The target is an ABM domain-containing protein from Actinomycetes, possibly a single domain of the full protein: MILIVLKAQIRPEKRTEWLAGIDRYTQQVRSEPGNISFDYYQNAGDENEFVLVEVFADSAAGDAHVATQHAQEFFPFMATVVAEKPRINYQNLDGDAWSEMAEVTPVD

The starting design is an 84-residue minibinder: SAADLSPLQQIRIYRENLAWTRERAEREDAEDLAIEEQGGEAAEEARERRVARHERFLEIEAVYEARIRQLMEQDERERAAQNQ

A model of the two together, with the target as the first chain:
């Protein structure tokens, strides 16, 4: 199981272009057989900070992802919209990326 | 847009991405080699993972090098046009 967490600071004047680009990229990545999930989030306290949470089945799926045409096109696109070099946490995990949080049960 | 980047700027991005991918593959190879040295059933699986990882890396390298080559040709054409 490959877990990727990426943090990006987007240039304010590029945020609309970024949102259109990341929406399209999300659909393209989710169509990959080895993608389990791909989600992006905007920081509630900083409208120009975004976090991507990506899960791939295994290292082979992650390698196939970086070889796709849409990933190759996205990397240069991302360089034109970020205010600084993004930060990435890449983990190869045994088992599932997610489990249930034992401390919290929704009330009725 | 990516169109705002020169061919040389794009080449640097692809070379950096390939270097990072290579370093990760090498680190994972070292982990599997350590398992292989211990022998047994796990060692056979580790060797198979390492061989497969190498083959997948060669595919990534081929794709990225082809793109870099295209960008180098584009840069040459653009420089030649500027000298006209």
């Amino acid at each position: 199981m490959i877990l990727i967490v990426l943090k990006a600071q987007i240039r304010p004047e590029k945020r609309t272009e970024w949102l259109a680009g990341i929406d399209r990229y999300t659909q393209q990545v989710r169509s990959e057989p080895g993608n389990i999930s791909f989600d992006y989030y905007q920081n509630a306290g900083d409208e120009n900070e975004f976090v991507l949470v990506e899960v791939f089945a295994d290292s082979a799926a992650g390698d196939a992802h970086v070889a796709t045409q849409h990933a190759q096109e996205f990397f240069p696109f991302m360089a034109t919209v970020v205010a600084e070099k993004p930060r990435i946490n890449y983990q190869n995990l045994d088992g599932d990326a997610w489990s249930e949080m034992a401390e919290v049960t929704p009330v009725d | 847009s990516a169109a705002d980047l020169s061919p040389l700027q794009q080449i640097r991005i692809y070379r950096e991405n390939l270097a990072w991918t290579r370093e990760r593959a090498e680190r994972e190879d070292a982990e599997d080699l350590a398992i292989e040295e211990q022998g047994g059933e796990a060692a056979e699986e580790a060797r198979e993972r390492r061989v497969a990882r190498h083959e997948r890396f060669l595919e990534i390298e081929a794709v990225y090098e082809a793109r870099i080559r295209q960008l180098m040709e584009q840069d040459e054409r653009e420089r030649a046009a500027q000298n006209q």

All structures and outcomes described here come from computation, not from experiment.

The binder meets a mostly helical surface with an N-terminal loop and two helices. The loop lies against target Glu17, Pro76 and Thr80. Helix 1 runs from target Pro76 and Gln72 to Tyr90, on a strand, and helix 2 covers target Ala60, Asp63 and Val66. Binder Arg24 and Arg56 both form salt bridges with target Asp63.

The best design so far, called the reference, is the basis and comparison for each candidate. Edits are always in the binder.

## Candidate 1

R12E and Y14L alter helix 1. Arg12 has no lasting target contact, while Tyr14 rests on target Gln72 and Pro76 and hydrogen-bonds to the Gln72 backbone. The pair is predicted to improve binding and enters the reference. Glu12 stays clear of the target, and Leu14 keeps the packing without the hydrogen bond. Binder Ala2 and Asn17 gain contact with target Phe77 and Phe75, respectively, although binder Asp4 now sits near the like-charged target Glu17. The smaller leucine may let the binder settle closer.

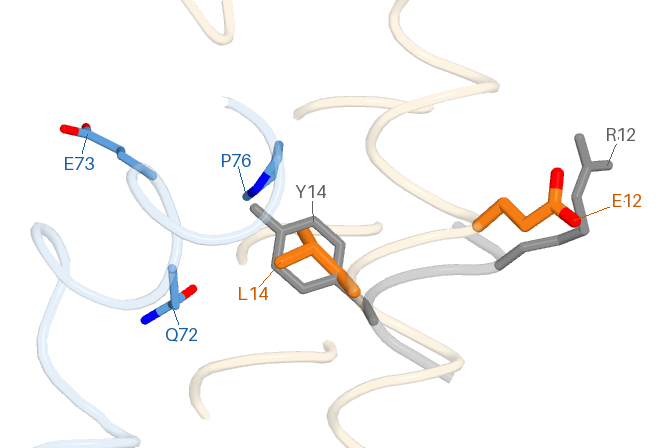
Y14L and R12E with target Gln72, Glu73 and Pro76 (old side chains gray, new ones orange, target residues blue). In every panel, a dashed line is a polar contact in that particular model; the text follows the consensus of the predictions, so the two can differ.

## Candidate 2

The edits are A2T, I13V, R24H and I60T. Ala2 touches target Pro76 and Phe77, Ile13 target Phe75 and Pro76, and Ile60 target Asp63. Arg24 pairs with that aspartate and hydrogen-bonds to target Tyr90. The candidate ranks lower. Thr2 and Val13 keep their partners, but His24 only leans on Tyr90 and Thr60 scarcely reaches the target. Lost polar bonds and thinner packing could both contribute.

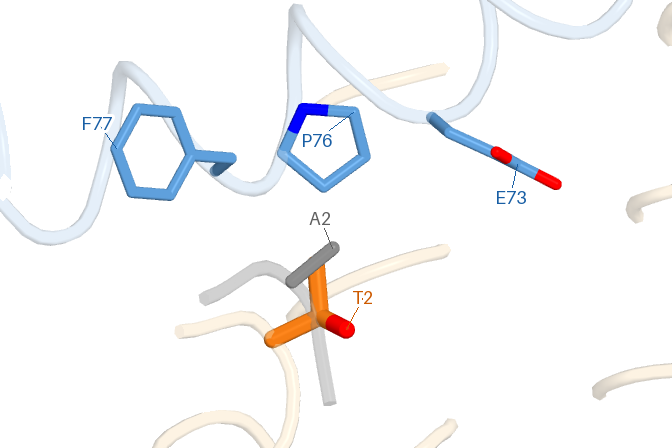
A2T beside target Glu73, Pro76 and Phe77.

## Candidate 3

N17Y and R24Y put rings in place of Asn17, which lies on target Phe75, and Arg24, which bonds to target Asp63 and Tyr90. The modelled interaction gets weaker. Tyr17 extends to target Val66, while Tyr24 rests on Tyr90 without either polar bond. The extra packing may not repay that loss.

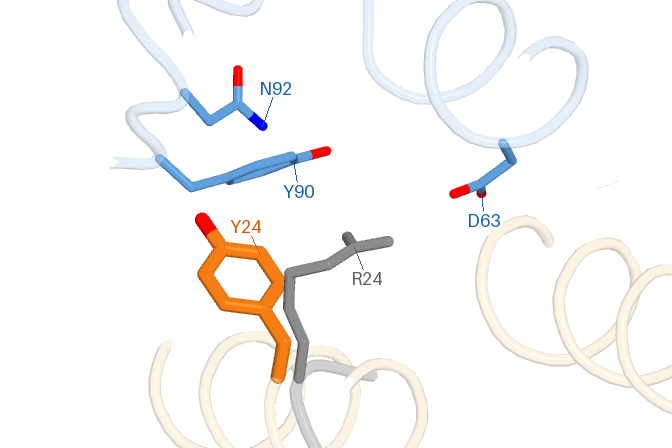
R24Y with target Asp63, Tyr90 and Asn92.

## Candidate 4

In helix 2, I60P replaces the isoleucine against target Asp63, and V63I enlarges a valine that grazes target Ala67 and Gln72. This candidate is far less likely to bind, by the model, and has no reliable placement. Proline lacks the backbone NH a helix needs and probably distorts this one.

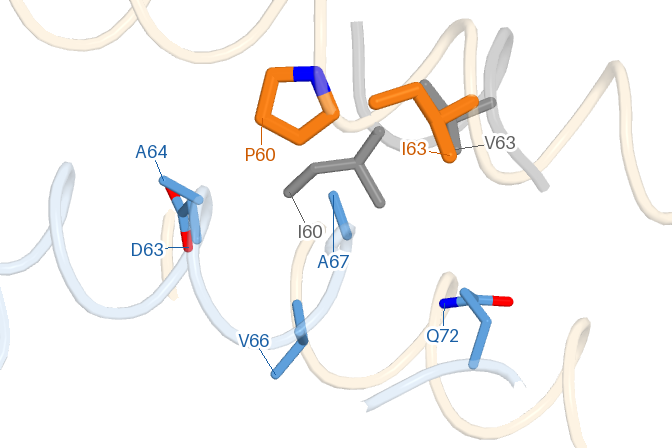
I60P and V63I with target Asp63, Val66, Ala67 and Gln72.

## Candidate 5

D4F, L5I and N17L change Asp4, near target Glu17; Leu5, on target Pro76 and Thr80; and Asn17, on target Phe75. Together they are predicted to weaken binding. Leu17 keeps its contact, but Phe4 finds no stable partner, Ile5 retains only Thr80, and binder Ala2 leaves target Pro76 and Phe77. A loosened loop seems to outweigh any relief of charge repulsion.

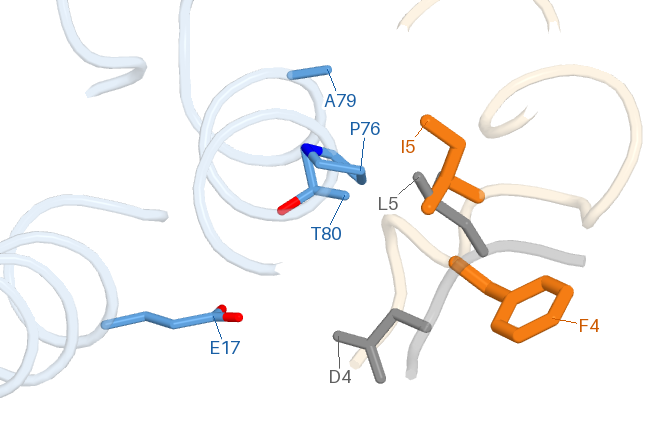
L5I and D4F near target Glu17, Pro76, Ala79 and Thr80.

## Candidate 6

L14Q makes the residue on target Gln72 and Pro76 polar, and E48R reverses a charge with no regular target contact. The candidate ranks far lower, and its position is uncertain. Glutamine may suit the nonpolar proline ring less well than leucine, though E48R could also matter.

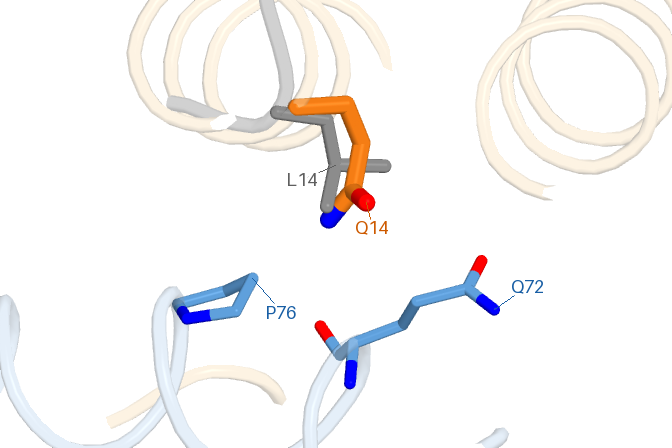
L14Q, overlaid on the reference pose, with target Gln72 and Pro76.

## Candidate 7

S1R replaces the serine whose backbone hydrogen-bonds to target Glu17, and N17D charges the residue on target Phe75. The edits are predicted to impair binding greatly, leaving no dependable arrangement. Burying a carboxylate against an aromatic ring is one plausible cost.

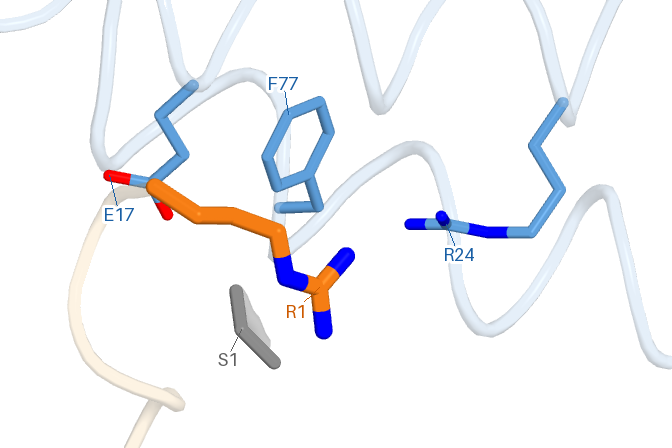
S1R, overlaid on the reference pose, with target Glu17, Arg24 and Phe77.

## Candidate 8

E12R, V63K and Y64R each add positive charge. Glu12 is off the interface and Val63 brushes target Ala67 and Gln72. Tyr64 lies on target Val66 and Gln72 and hydrogen-bonds to the Val66 backbone. The modelled interaction gets much weaker, with no trustworthy pose. Long charged side chains probably fit this uncharged patch poorly.

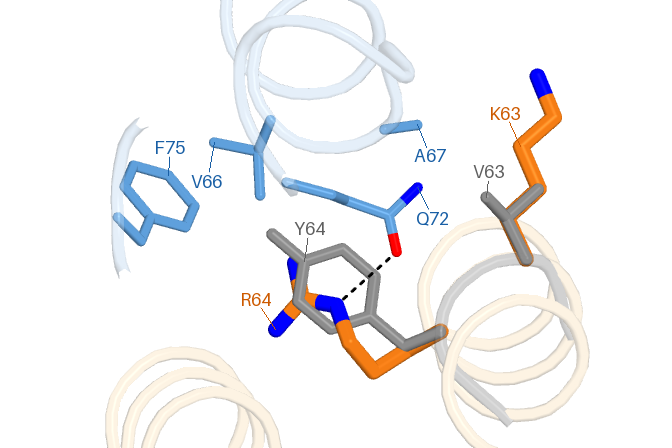
Y64R and V63K with target Val66, Ala67, Gln72 and Phe75.

## Candidate 9

This candidate combines R24K, E28R, I60Q and R67Y. Arg24 bonds to target Asp63 and Tyr90, and Ile60 rests on Asp63. Glu28 and Arg67 only skim target Tyr90 and Gln72, respectively. It ranks far lower and cannot be placed reliably. Disturbing both helices near target Asp63 may be responsible.

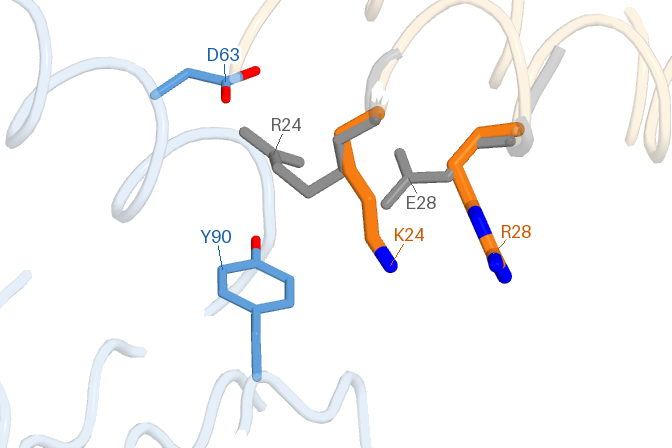
R24K and E28R, overlaid on the reference pose, with target Asp63 and Tyr90.

## Candidate 10

L14I, E28R and V63F affect Leu14, on target Gln72 and Pro76, and two marginal contacts: Glu28 with target Tyr90, and Val63 with target Ala67 and Gln72. By the model, binding becomes much less likely, and no clear pose emerges. Phenylalanine may be too bulky here, or isoleucine's branching may fit poorly.

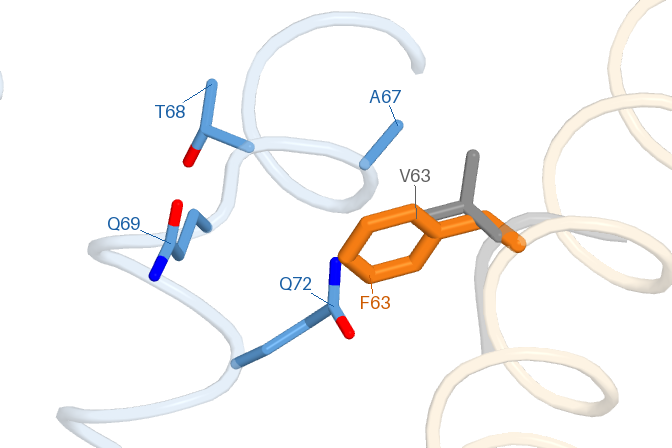
V63F, overlaid on the reference pose, with target Ala67, Thr68, Gln69 and Gln72.

## Candidate 11

The edits are S1W, D4N, N17S and I60L. Ser1 bonds to target Glu17, Asp4 lies near it, Asn17 touches target Phe75, and Ile60 touches target Asp63. The set is predicted to weaken binding sharply. Trp1 finds target Phe74 and Phe77, Asn4 grazes target Lys14, and Ser17 hardly reaches Phe75. Leu60 moves to target Val66 and Ala67, while binder Arg56 loses its packing on Asp63 and binder Tyr64 its hydrogen bond. Helix 2 appears to slip.

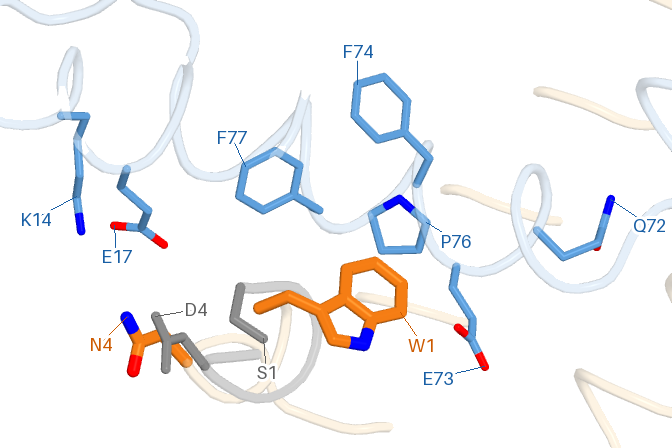
S1W and D4N with target Lys14, Glu17, Phe74 and Phe77.

## Candidate 12

Y64F removes the hydroxyl that bonds to the target Val66 backbone, and R67H replaces an arginine at the edge of target Gln72. The candidate ranks much lower. Phe64 keeps the ring packing, His67 hydrogen-bonds to Gln72, and binder Trp20 gains target Ile88. The drop despite these gains suggests that the hydroxyl matters, although it is not tested alone.

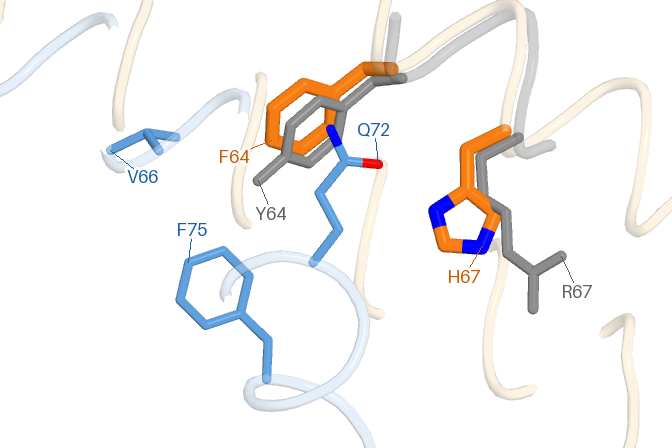
Y64F and R67H with target Val66, Gln72 and Phe75.

## Candidate 13

L5I and I13T alter residues flanking target Pro76, R24Y replaces a partner of target Asp63 and Tyr90, and Y64R replaces the ring on target Val66. The modelled interaction weakens greatly, and the placement is unreliable. Disrupting several anchors at once is the likely cause.

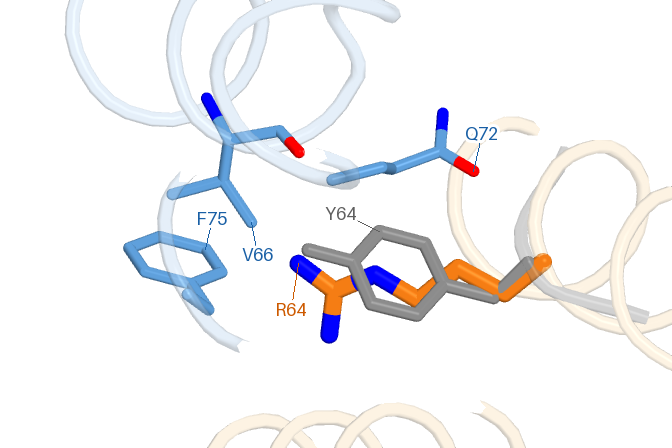
Y64R, overlaid on the reference pose, with target Val66, Gln72 and Phe75.

## Candidate 14

I13V shortens the side chain on target Phe75 and Pro76. R56Q neutralizes an arginine that lies on target Ala60 and pairs with Asp63. Binding is predicted to be greatly impaired, with no credible pose. Since Val13 keeps its contacts in candidate 2, the missing salt bridge is the likelier explanation.

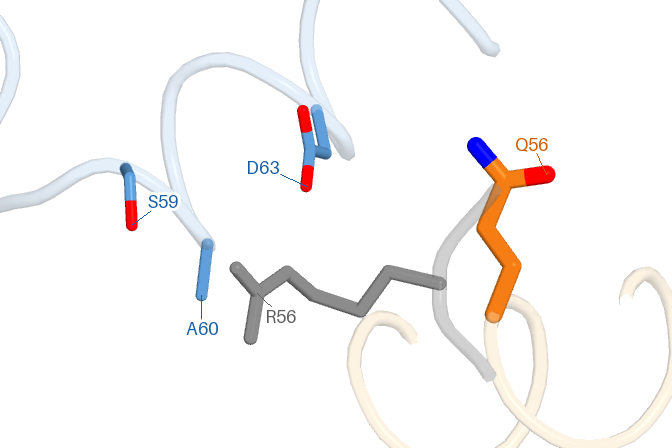
R56Q with target Ser59, Ala60 and Asp63.

## Candidate 15

Q10V, T21V and H54R change Gln10, which grazes target Pro76; Thr21, which grazes target Val66; and His54, which lies off the interface. The modelled interaction gets stronger, and this candidate becomes the reference. Val10 now sits against Pro76, plausibly extending its nonpolar cover, while Val21 and Arg54 add no contact. Binder Asp4 is no longer close to target Glu17, and binder Arg24 loses its hydrogen bond to target Tyr90.

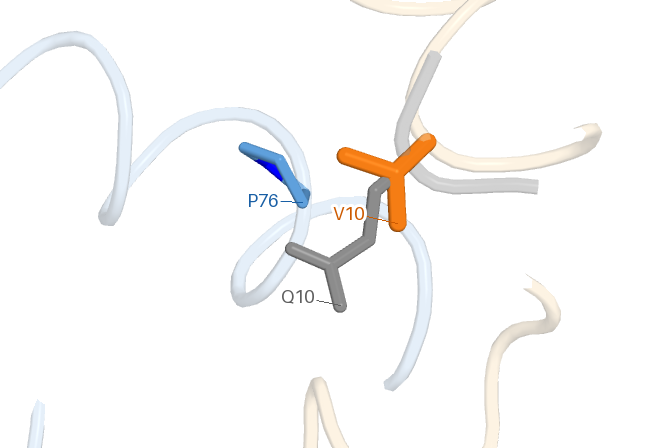
Q10V beside target Pro76.

## Candidate 16

A2F, N17D, R24Q and R67M replace Ala2, on target Pro76 and Phe77; Asn17, on target Phe75; Arg24, on target Tyr90; and Arg67, just reaching target Gln72. The result ranks far lower and lacks a well-defined pose. As in candidate 7, aspartate beside Phe75 may be costly, and Phe2 may crowd the loop.

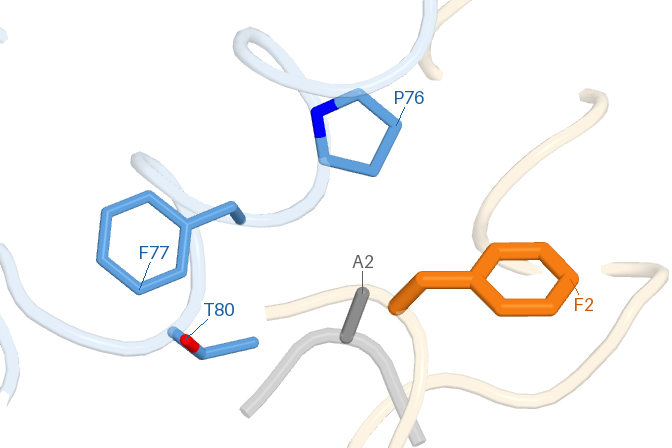
A2F, overlaid on the reference pose, with target Pro76, Phe77 and Thr80.

## Candidate 17

The edits are Q9E, N17M, R24Y and V51I. Gln9 and Val51 make no lasting target contact, Asn17 lies on target Phe75, and Arg24 now only rests on target Tyr90. The combination is predicted to strengthen binding and is kept. Met17 and Tyr24 retain those partners, while Glu9 and Ile51 remain off the interface, so the contacts alone do not explain the gain. Flexible, nonpolar methionine may suit Phe75. R24Y also appears in the lower-ranked candidates 3 and 13, but here the arginine has no polar bonds to give up.

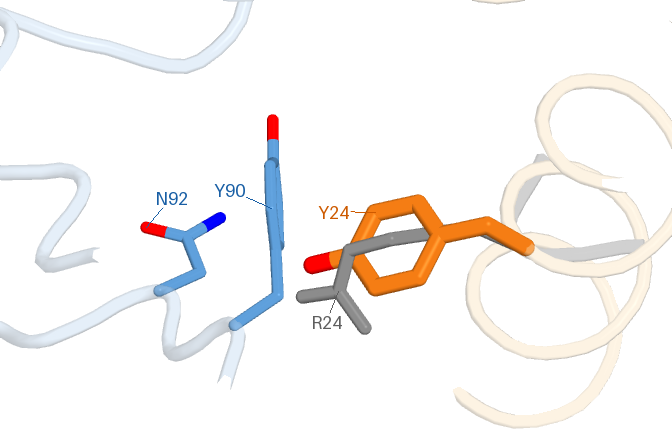
R24Y with target Tyr90 and Asn92.

## Final design

Candidate 17 is the best overall and ranks far higher than the start, with a confidently predicted interface. It carries Q9E, Q10V, R12E, Y14L, N17M, T21V, R24Y, V51I and H54R.

Final sequence: SAADLSPLEVIEILREMLAWVREYAEREDAEDLAIEEQGGEAAEEARERRIARRERFLEIEAVYEARIRQLMEQDERERAAQNQ

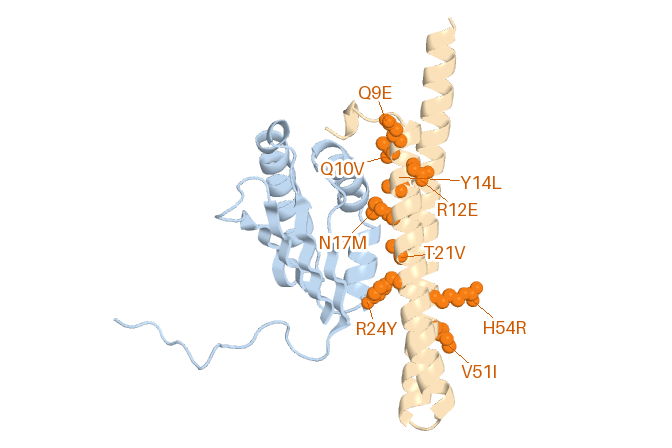
The final complex, with the target pale blue, the binder pale orange and side chains that differ from the start as orange spheres.

## What the predictions favor

The predictions favor nonpolar cover around target Phe75 and Pro76, supplied by binder Ala2, Leu5, Val10, Ile13, Leu14 and Met17, with the Ser1 backbone bonding to target Glu17 and Thr80. Target Tyr90 accepts aromatic neighbours, binder Trp20 and Tyr24. On helix 2, the preferred residues are Arg56 for the salt bridge to target Asp63, Ile60 for packing beside it, and Tyr64 for both its ring and its hydrogen bond to the target Val66 backbone.

Lower-ranked designs point to avoiding bulky additions to the loop, polar residues at binder positions 13 and 14, aspartate at 17, proline in helix 2, larger residues at 63, and any loss of Arg56 or Tyr64. Every edit is tested in combination, so these individual preferences remain inferences.